Antibody Fv variants against a DUF7768 domain-containing protein

A phenylalanine on one of the target's helices is the landmark of this site, with side chains from both chains of the starting antibody gathered around it. The target is a DUF7768 domain-containing protein, and the binder is an antibody Fv. Nothing here comes from the bench: all structures and all changes in binding are computed.

Target sequence: MSRMKKLIYTAMSKKNFFQKWRIVKFVLENGQVPLNPFMLFDYFLVDSIDHDLVRNSNNAIIERCDELWTFGEIADGVKKEIEIAKKLNKPIKYFDISKLPEEIKEIQENKIIFEGD

Starting Fv: VH: DVQLQESGPSLVKPSQTLSLTCSVTGDSVSSGFWSWIRKFPGNRLEYMGYVDYDGDAYYNPSLKSRISITRDTSKNQYYLDLNSVTTEDTATYYCANVYLEYWGQGTLVTVSA VL: DIVLTQSPATLSVTPGNSVSLSCRASQSIDGQLHWYQQKSHESPRLLIKFASTLFSGIPSRFSGSGSGTDFTLSINSVETEDFGMYFCQQLYNLPFTFGGGTKLEIK

Predicted structure:
Amino acid sequence: MSRMKKLIYTAMSKKNFFQKWRIVKFVLENGQVPLNPFMLFDYFLVDSIDHDLVRNSNNAIIERCDELWTFGEIADGVKKEIEIAKKLNKPIKYFDISKLPEEIKEIQENKIIFEGD
Amino acid sequence: DVQLQESGPSLVKPSQTLSLTCSVTGDSVSSGFWSWIRKFPGNRLEYMGYVDYDGDAYYNPSLKSRISITRDTSKNQYYLDLNSVTTEDTATYYCANVYLEYWGQGTLVTVSA
Amino acid sequence: DIVLTQSPATLSVTPGNSVSLSCRASQSIDGQLHWYQQKSHESPRLLIKFASTLFSGIPSRFSGSGSGTDFTLSINSVETEDFGMYFCQQLYNLPFTFGGGTKLEIK
Repeated sequence: MSRMKKLIYTAMSKKNFFQKWRIVKFVLENGQVPLNPFMLFDYFLVDSIDHDLVRNSNNAIIERCDELWTFGEIADGVKKEIEIAKKLNKPIKYFDISKLPEEIKEIQENKIIFEGD
Repeated sequence: DVQLQESGPSLVKPSQTLSLTCSVTGDSVSSGFWSWIRKFPGNRLEYMGYVDYDGDAYYNPSLKSRISITRDTSKNQYYLDLNSVTTEDTATYYCANVYLEYWGQGTLVTVSA
Repeated sequence: DIVLTQSPATLSVTPGNSVSLSCRASQSIDGQLHWYQQKSHESPRLLIKFASTLFSGIPSRFSGSGSGTDFTLSINSVETEDFGMYFCQQLYNLPFTFGGGTKLEIK
């Protein structure tokens, strides 16, 4: 019986756009399949189409992912994605990336930092 | 194909603000990240910063108190403002996309009294 | 900031011969390095993406190799149009930084 890899929605603030390759690499090295919204829906597309279509598509992707993992400080968009994952009872993990490139470290929910705090 | 073109004054006096425009064709300024880079006499290149698709900017810490990068999506342009210039800001200024794949032709700005 | 050190500063070569240009990073940057060519009075031209990927439209005589801290740009059978400045650039951390350049000139 083959082991199925999990699909992981990689939730992150756009301020970490240039870290996305490290985030994706981390998920792959943890034996799982990353779905990163900034790689899937190129930011070049975002302003050429109704923003609600992109948002709704990301929400549909979260519904199909096995887990949601957050990376870095939590932006307003990521807050909404966490709420969707909680509503759908998806496992959520939180990762601190403040020490990149050296490490990505899992933290508890009570240790997360929101952008602008 | 993406094309970028810098425009602005070629001479700026010390203590003034250096202001440059990048005109973009073949892509939308509201889609992606758009950079400014400069090359000093002596072939030293410096990445200055970018403006993103939401109009938020990143600035090289070496410049952050003096630099502003903005955009006008209706004109498909983005801008560099560098305050309080000195002769050490004399350089050729380039605009480019975020991965620096496509560059403008460059514009030489001389800071001189 | 990550410092990139290019060597040699100048490299003289007879057309038809092959050359290698060195770029060394002050810390590991994995494969996050671009190579550019800049001829007199021109803007930089991207040659190699991410250490080893040839950019679209660039002749196959250009190649890149290396990872970590040591990177090489190779030009097989240099042509007269290849003379000019060559820069490496890291994309590992902001701010992006550039090497000091290598001048490739006719021997």

Binder residues carry H: for the heavy chain or L: for the light chain, and target residues have no prefix. Numbering runs sequentially along each chain, without an antibody numbering scheme.

That phenylalanine is F18, surrounded at the start by H:F33, H:Y50, H:V98, H:Y99 and L:F96. On the heavy-chain side, H:D52, H:D54 and H:D56 each form a salt bridge with K14, while CDR-H1 reaches Y43, F44 and D47. The light chain meets W21, R22, K25 and P101. Each variant is built on the incumbent, the best design so far, and compared with it.

1. H:S30T, H:D52F and H:V98D are introduced together, and predicted binding is reduced. In the starting design, H:S30 hydrogen-bonds to D47, H:D52 pairs with K14, and H:V98 rests against F18. The variant cannot be placed reliably on the target, so its contacts are unknown. Removing a counter-charge from K14 and putting a carboxylate beside the F18 ring are both plausible costs, but this variant cannot separate them. The starting design remains the incumbent.

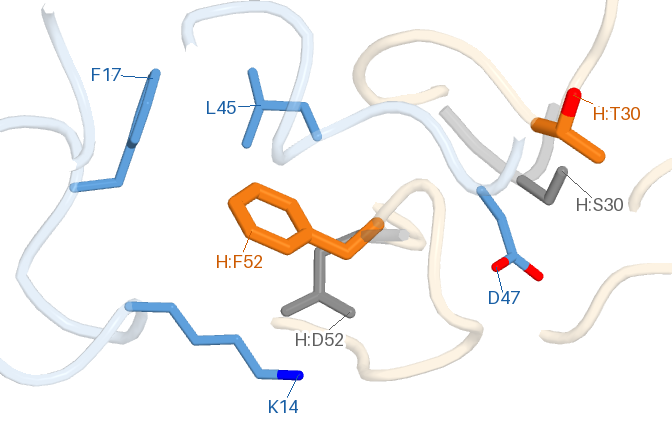
H:D52F and H:S30T near K14, F17, L45 and D47, with old side chains in gray, new ones in orange and target residues in blue. Each close-up shows one of several predicted models, with close polar atoms joined by dashes; some don't hold up in repeat predictions, and the text doesn't count them.

2. With H:Y53K, in CDR-H2, the modelled interaction gets weaker. The tyrosine lies against K14 and Y43, whereas the lysine variant has no dependable binding geometry. A flexible, charged chain is probably a poor substitute for a flat ring here, especially next to the positive charge of K14. H:Y53 stays.

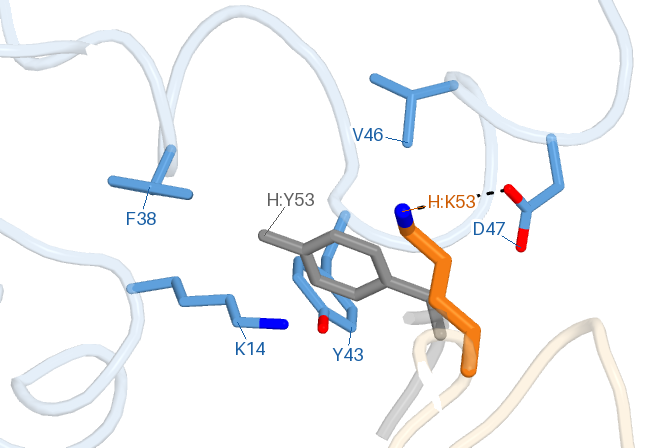
H:Y53K with K14, F38, Y43, V46 and D47.

3. The pair H:G32S and H:D54Y is predicted to bind more weakly. H:G32 only grazes Y43, while H:D54 sits against K14 and forms a salt bridge with it. The model finds no convincing arrangement for the variant. Tyrosine gives up the charge pairing and adds bulk, and replacing glycine may restrict the CDR-H1 backbone; either could be responsible. Neither mutation is kept.

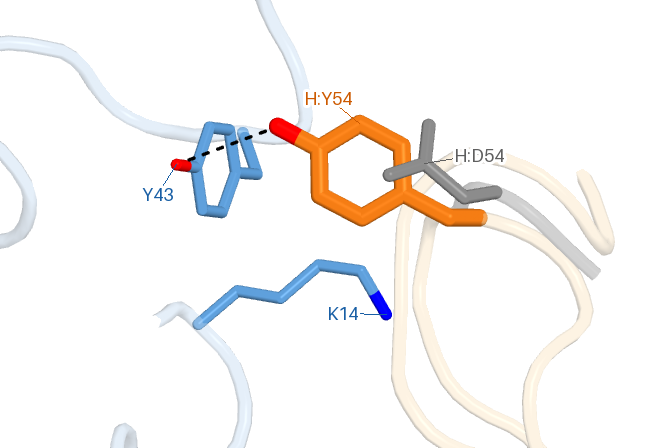
H:D54Y with K14 and Y43.

4. CDR-H1 receives H:D27Q and H:S31R, and predicted binding is improved. Position H:27 goes from a faint contact with F44 to no consistent contact. At H:31, the serine's hydrogen bond to the F44 backbone gives way to an arginine that brushes Y43, F44, L45 and S48. Elsewhere, L:Y92 gains a hydrogen bond to R22 and L:D30 loses its salt bridge with K25. These exchanges do not clearly explain the gain. The longer reach of arginine may help, as may a less negative loop near D47, but neither mutation can be credited alone. Both enter the incumbent.

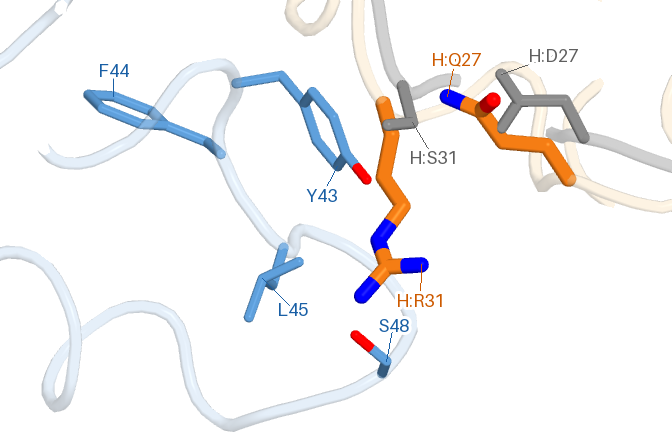
H:S31R and H:D27Q with Y43, F44, L45 and S48.

5. H:S30T on its own leaves predicted binding essentially unchanged. Serine touches V46 and D47 and hydrogen-bonds to D47; threonine keeps both the bond and the contact with D47. The shared hydroxyl appears to do the same job, with no evident benefit from the extra methyl group. This also makes H:S30T an unlikely cause of the loss in variant 1. The incumbent keeps serine.

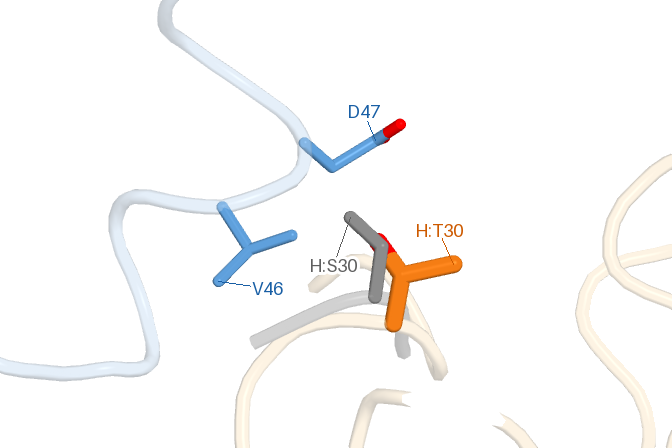
H:S30T with V46 and D47.

6. The H:Y53R variant is expected to be a weaker binder. In the incumbent, the tyrosine lies against K14 and F44; with arginine, the placement of the Fv becomes uncertain. Arginine has a planar end group, but like lysine it removes the aromatic ring and brings positive charge close to K14. The two results suggest that a basic residue does not suit this position, and tyrosine is retained.

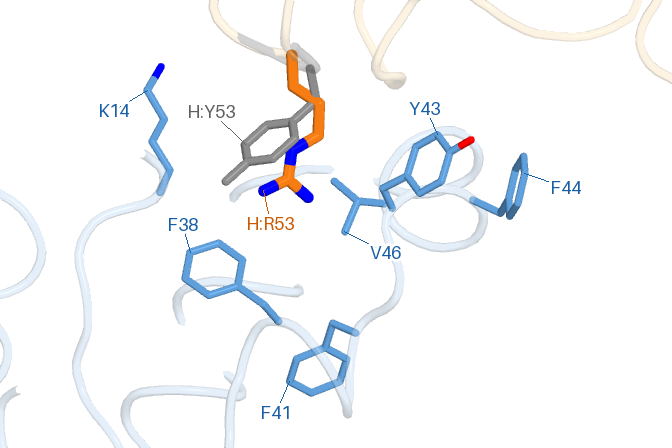
H:Y53R with K14, F38, F41, Y43, F44 and V46.

7. Combining H:Y50W with H:Y53L is predicted to destabilize the complex severely. The two tyrosines contact F18 (H:Y50) and K14 and F44 (H:Y53), and no trustworthy complex emerges once both are replaced. Tryptophan may be too large for the space beside F18, and leucine lacks the flat face of the ring it replaces. The loss cannot be assigned to one of them, and both are dropped.

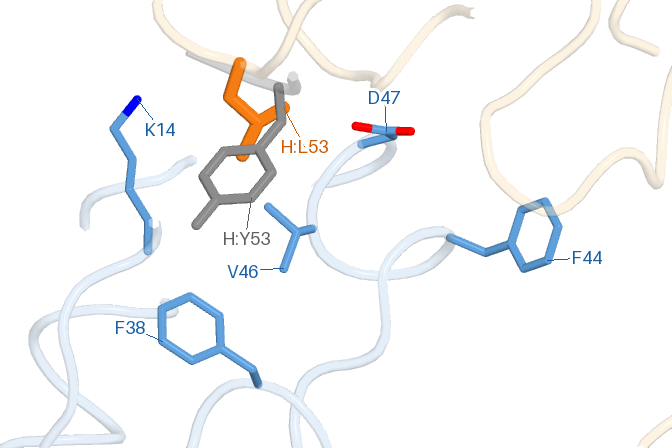
H:Y53L with K14, F38, F44, V46 and D47.

8. After H:D56I, predicted binding is about the same. Aspartate contacts K14 and forms a salt bridge with it, while isoleucine only just reaches it. New contacts appear between H:Y58 and K15, L:F50 and W21, and L:L91 and F18. The third acid around K14 seems dispensable, perhaps because H:D52 and H:D54 remain or because the new contacts compensate. With no gain, the incumbent keeps H:D56.

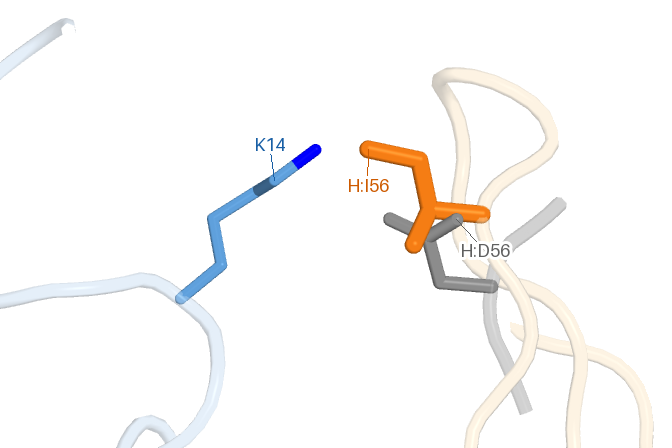
H:D56I with K14.

9. L:L91N, in CDR-L3, makes the modelled interaction stronger. Leucine has no persistent contact with the target, and asparagine makes only a glancing one with F18. The larger changes lie elsewhere: H:Y99 now meets Y43, L:F50 meets W21, and L:D30 recovers its salt bridge with K25, while L:Y92 loses its hydrogen bond to R22. The benefit is probably indirect, with a polar, slightly smaller side chain letting the neighbouring loops settle differently. L:N91 is carried forward.

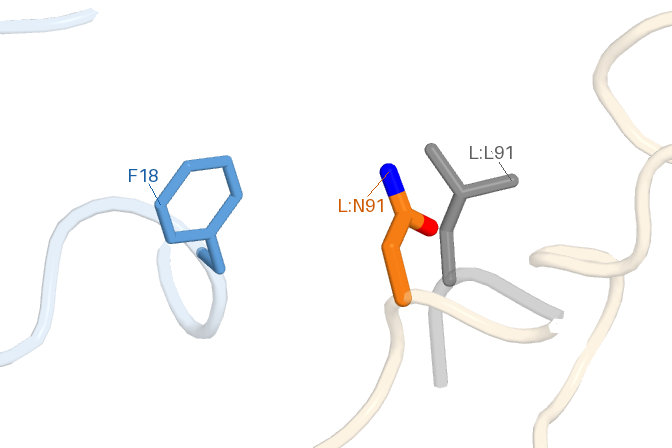
L:L91N with F18.

10. With L:Q27L, L:D30N and L:Y92F together, the Fv is predicted to bind more tightly. Leucine at L:27 keeps the contact that glutamine makes with P101. L:N30 gives up the salt bridge with K25 and lies against R22 instead. L:Y92 touches P101 and hydrogen-bonds through its backbone to Q19; L:F92 lacks that bond but spreads across Q19, R22, L100 and P101. L:Q32 also gains a hydrogen bond to the F18 backbone. A less polar surface plausibly suits L100, P101 and the aliphatic stem of R22, although the individual contributions are unresolved. All three mutations join the incumbent.

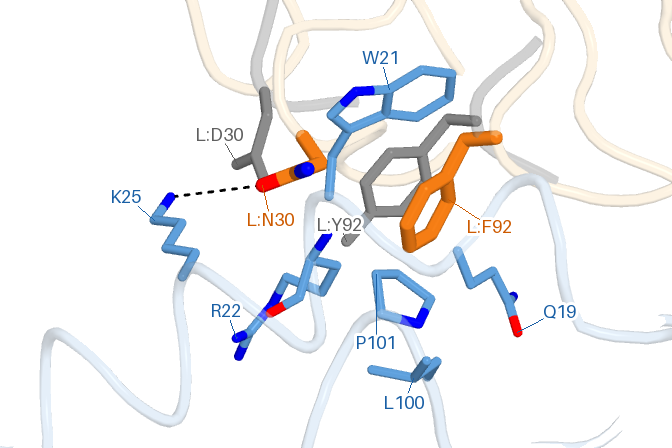
L:Y92F and L:D30N with Q19, W21, R22, K25, L100 and P101.

11. H:D52E, L:N30Q and L:F96Y together reduce predicted binding sharply. The original residues provide a salt bridge with K14, a contact with R22 and a contact with F18, respectively. The variant has no well-defined position on the target. Each mutation is conservative, but each lengthens a side chain already in contact, by a methylene or a hydroxyl. Crowding at one or more of these places is a reasonable guess. The incumbent stands.

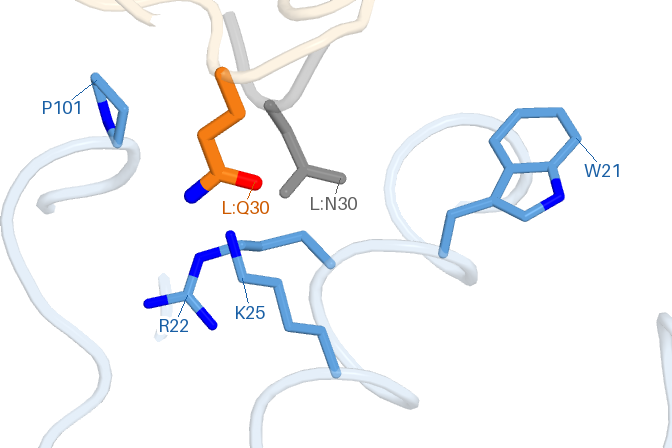
L:N30Q with W21, R22, K25 and P101, the variant superimposed on the earlier design's pose.

12. Pairing H:S30T with H:D54E makes no appreciable difference to predicted binding. Threonine contacts D47 more lightly than serine does. Glutamate preserves the salt bridge with K14 and also lies along that side chain, while H:Y58 picks up K15 and L:N91 sits closer against F18. Set beside variant 3, this suggests that H:54 tolerates extra length when the charge is kept, though both variants carry a second mutation. Neither change is adopted.

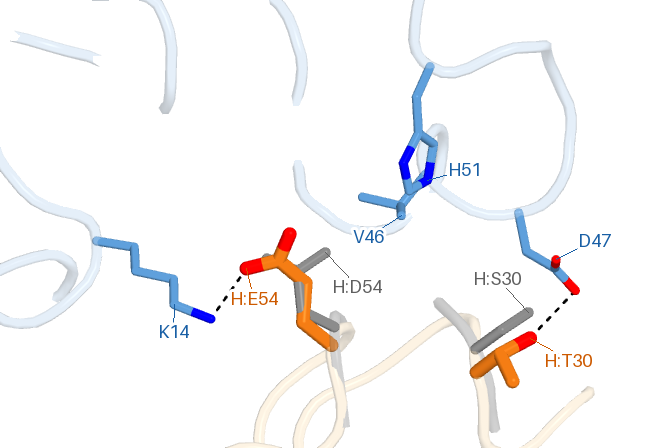
H:D54E and H:S30T with K14, V46, D47 and H51.

13. L:S28R, in CDR-L1, gives a much weaker modelled interaction. Serine has only a marginal contact with P101, yet the arginine variant cannot be positioned with any confidence. So small a contact does not explain so large a loss. Arginine may crowd the L100–P101 loop, or add unwelcome positive charge on the side facing R22 and K25. Serine stays.

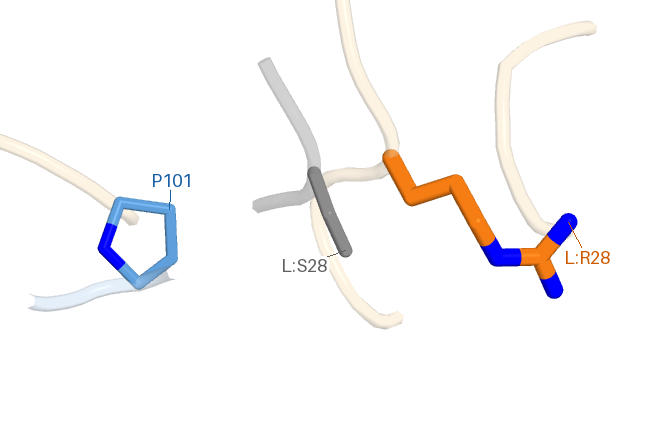
L:S28R with P101.

14. The single mutation H:Y50S is expected to make a far weaker binder. In the incumbent, H:Y50 merely skims F18, but without it the model yields no reliable complex. Direct contact again seems too slight to account for the result. The ring may support neighbouring side chains around F18, a role that serine is too small to fill and that the tryptophan of variant 7 may also disturb. H:Y50 is retained.

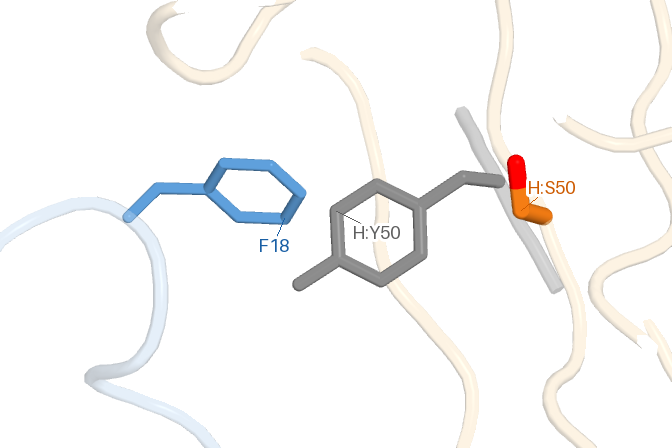
H:Y50S with F18.

15. When H:Y50D, H:Y99F and L:F92Y are combined, predicted binding falls steeply. Beforehand, H:Y50 lightly touches F18, H:Y99 contacts F18, W21 and Y43, and L:F92 covers Q19, R22, L100 and P101. No credible binding mode is found afterwards. Given variant 14, losing the H:Y50 ring could be enough, and aspartate also puts a charge near F18. The effects of removing one hydroxyl and adding another cannot be read from this result. All three are discarded.

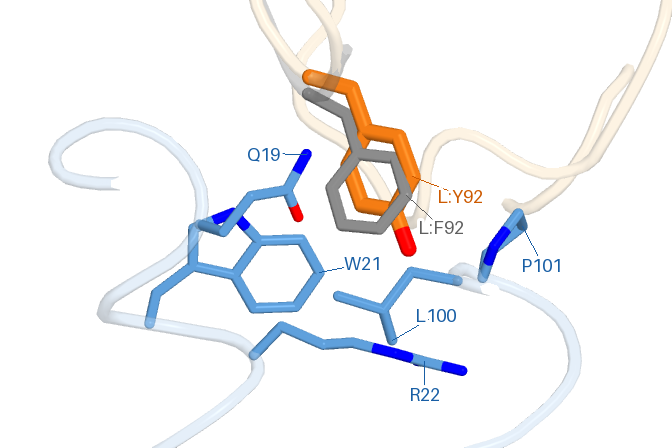
L:F92Y with Q19, W21, R22, L100 and P101.

16. L:Q32L with L:F92M is predicted to destabilize the complex greatly. L:Q32 hydrogen-bonds to the F18 backbone and lies against W21, while L:F92 spans the patch from Q19 to P101. The variant's contacts cannot be established. A leucine side chain cannot make that hydrogen bond, and flexible methionine may cover the patch less well than a ring; either or both may matter. The incumbent is unchanged.

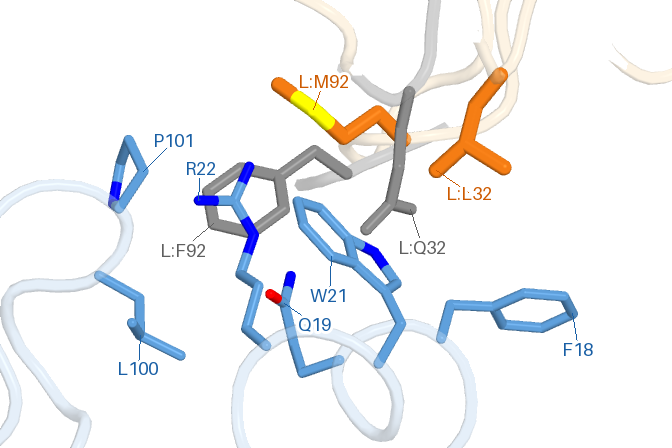
L:F92M and L:Q32L with F18, Q19, W21, R22, L100 and P101.

17. H:S30T is combined with two reversions, H:R31S and L:F92Y, and the Fv is predicted to bind more weakly. H:T30 keeps the contact with D47 and adds a hydrogen bond, and H:S31 still touches F44. L:Y92 hydrogen-bonds to R22 and, through its backbone, to Q19, but no longer covers L100. H:Y99 gains a hydrogen bond to K20, while L:N30 loses contact with R22. More hydrogen bonds thus do not guarantee a better prediction, perhaps because exposed polar groups are already satisfied by water. Since H:S30T is neutral in variant 5, one or both reversions are the likelier cause. None of the three is kept.

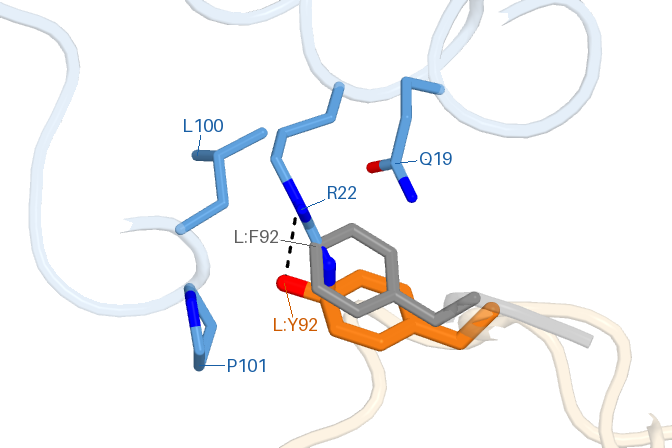
L:F92Y with Q19, R22, L100 and P101.

18. L:F96L, in CDR-L3, is predicted to stabilize the complex. Leucine contacts F18 just as phenylalanine does, but the surroundings shift: L:N91 and L:L94 close in on F18, H:F33 loses contact with it, and H:Y99 hydrogen-bonds to K20. The smaller side chain probably lets F18 settle further toward CDR-L3. That reading also fits variant 11, where the larger L:Y96 is one of three suspects. This variant becomes the incumbent.

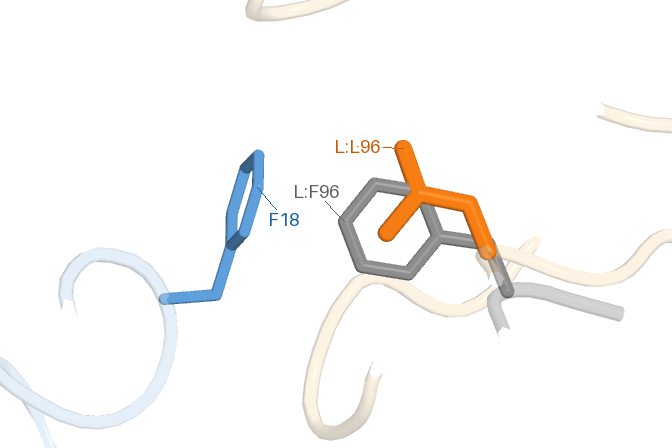
L:F96L with F18.

The best design overall is variant 18, which carries H:D27Q, H:S31R, L:Q27L, L:D30N, L:L91N, L:Y92F and L:F96L. It is predicted to bind far more tightly than the starting Fv, although confidence in its modelled interface is only moderate.

Final Fv: VH: DVQLQESGPSLVKPSQTLSLTCSVTGQSVSRGFWSWIRKFPGNRLEYMGYVDYDGDAYYNPSLKSRISITRDTSKNQYYLDLNSVTTEDTATYYCANVYLEYWGQGTLVTVSA VL: DIVLTQSPATLSVTPGNSVSLSCRASLSINGQLHWYQQKSHESPRLLIKFASTLFSGIPSRFSGSGSGTDFTLSINSVETEDFGMYFCQQNFNLPLTFGGGTKLEIK

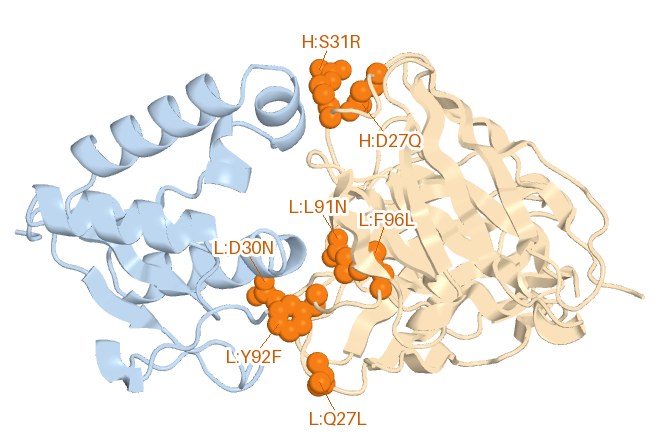
The whole final complex, with the target in pale blue, the binder in pale orange and side chains that differ from the start as orange spheres.

At the centre of this site, the predictions favor a mostly nonpolar pocket that leaves room for F18, lined by H:V98, L:N91, L:L94 and L:L96. The two gains traceable to single mutations, asparagine at L:91 and leucine at L:96, both lie here. Around the pocket, H:F33 and H:Y99 cover F17, L:F50 and H:Y99 meet W21, and L:Q32 hydrogen-bonds to the F18 backbone. Tyrosine is favored at H:50 and H:53, since every variant replacing either is predicted to bind more weakly.

Toward K14, the predictions favor keeping aspartate at H:52 and an acid at H:54, while H:56 can do without its charge. Serine or threonine serves at H:30, beside D47. The H:Q27 and H:R31 pair is favored in CDR-H1, and the set of L:L27, L:N30 and L:F92 facing R22, K25, L100 and P101, though each is supported only as a group. The clearest things to avoid are basic residues at H:53, arginine at L:28 and loss of the H:Y50 ring. Combined variants also argue, less firmly, against charge or added bulk beside F18 and against giving up the polar side chain at L:32.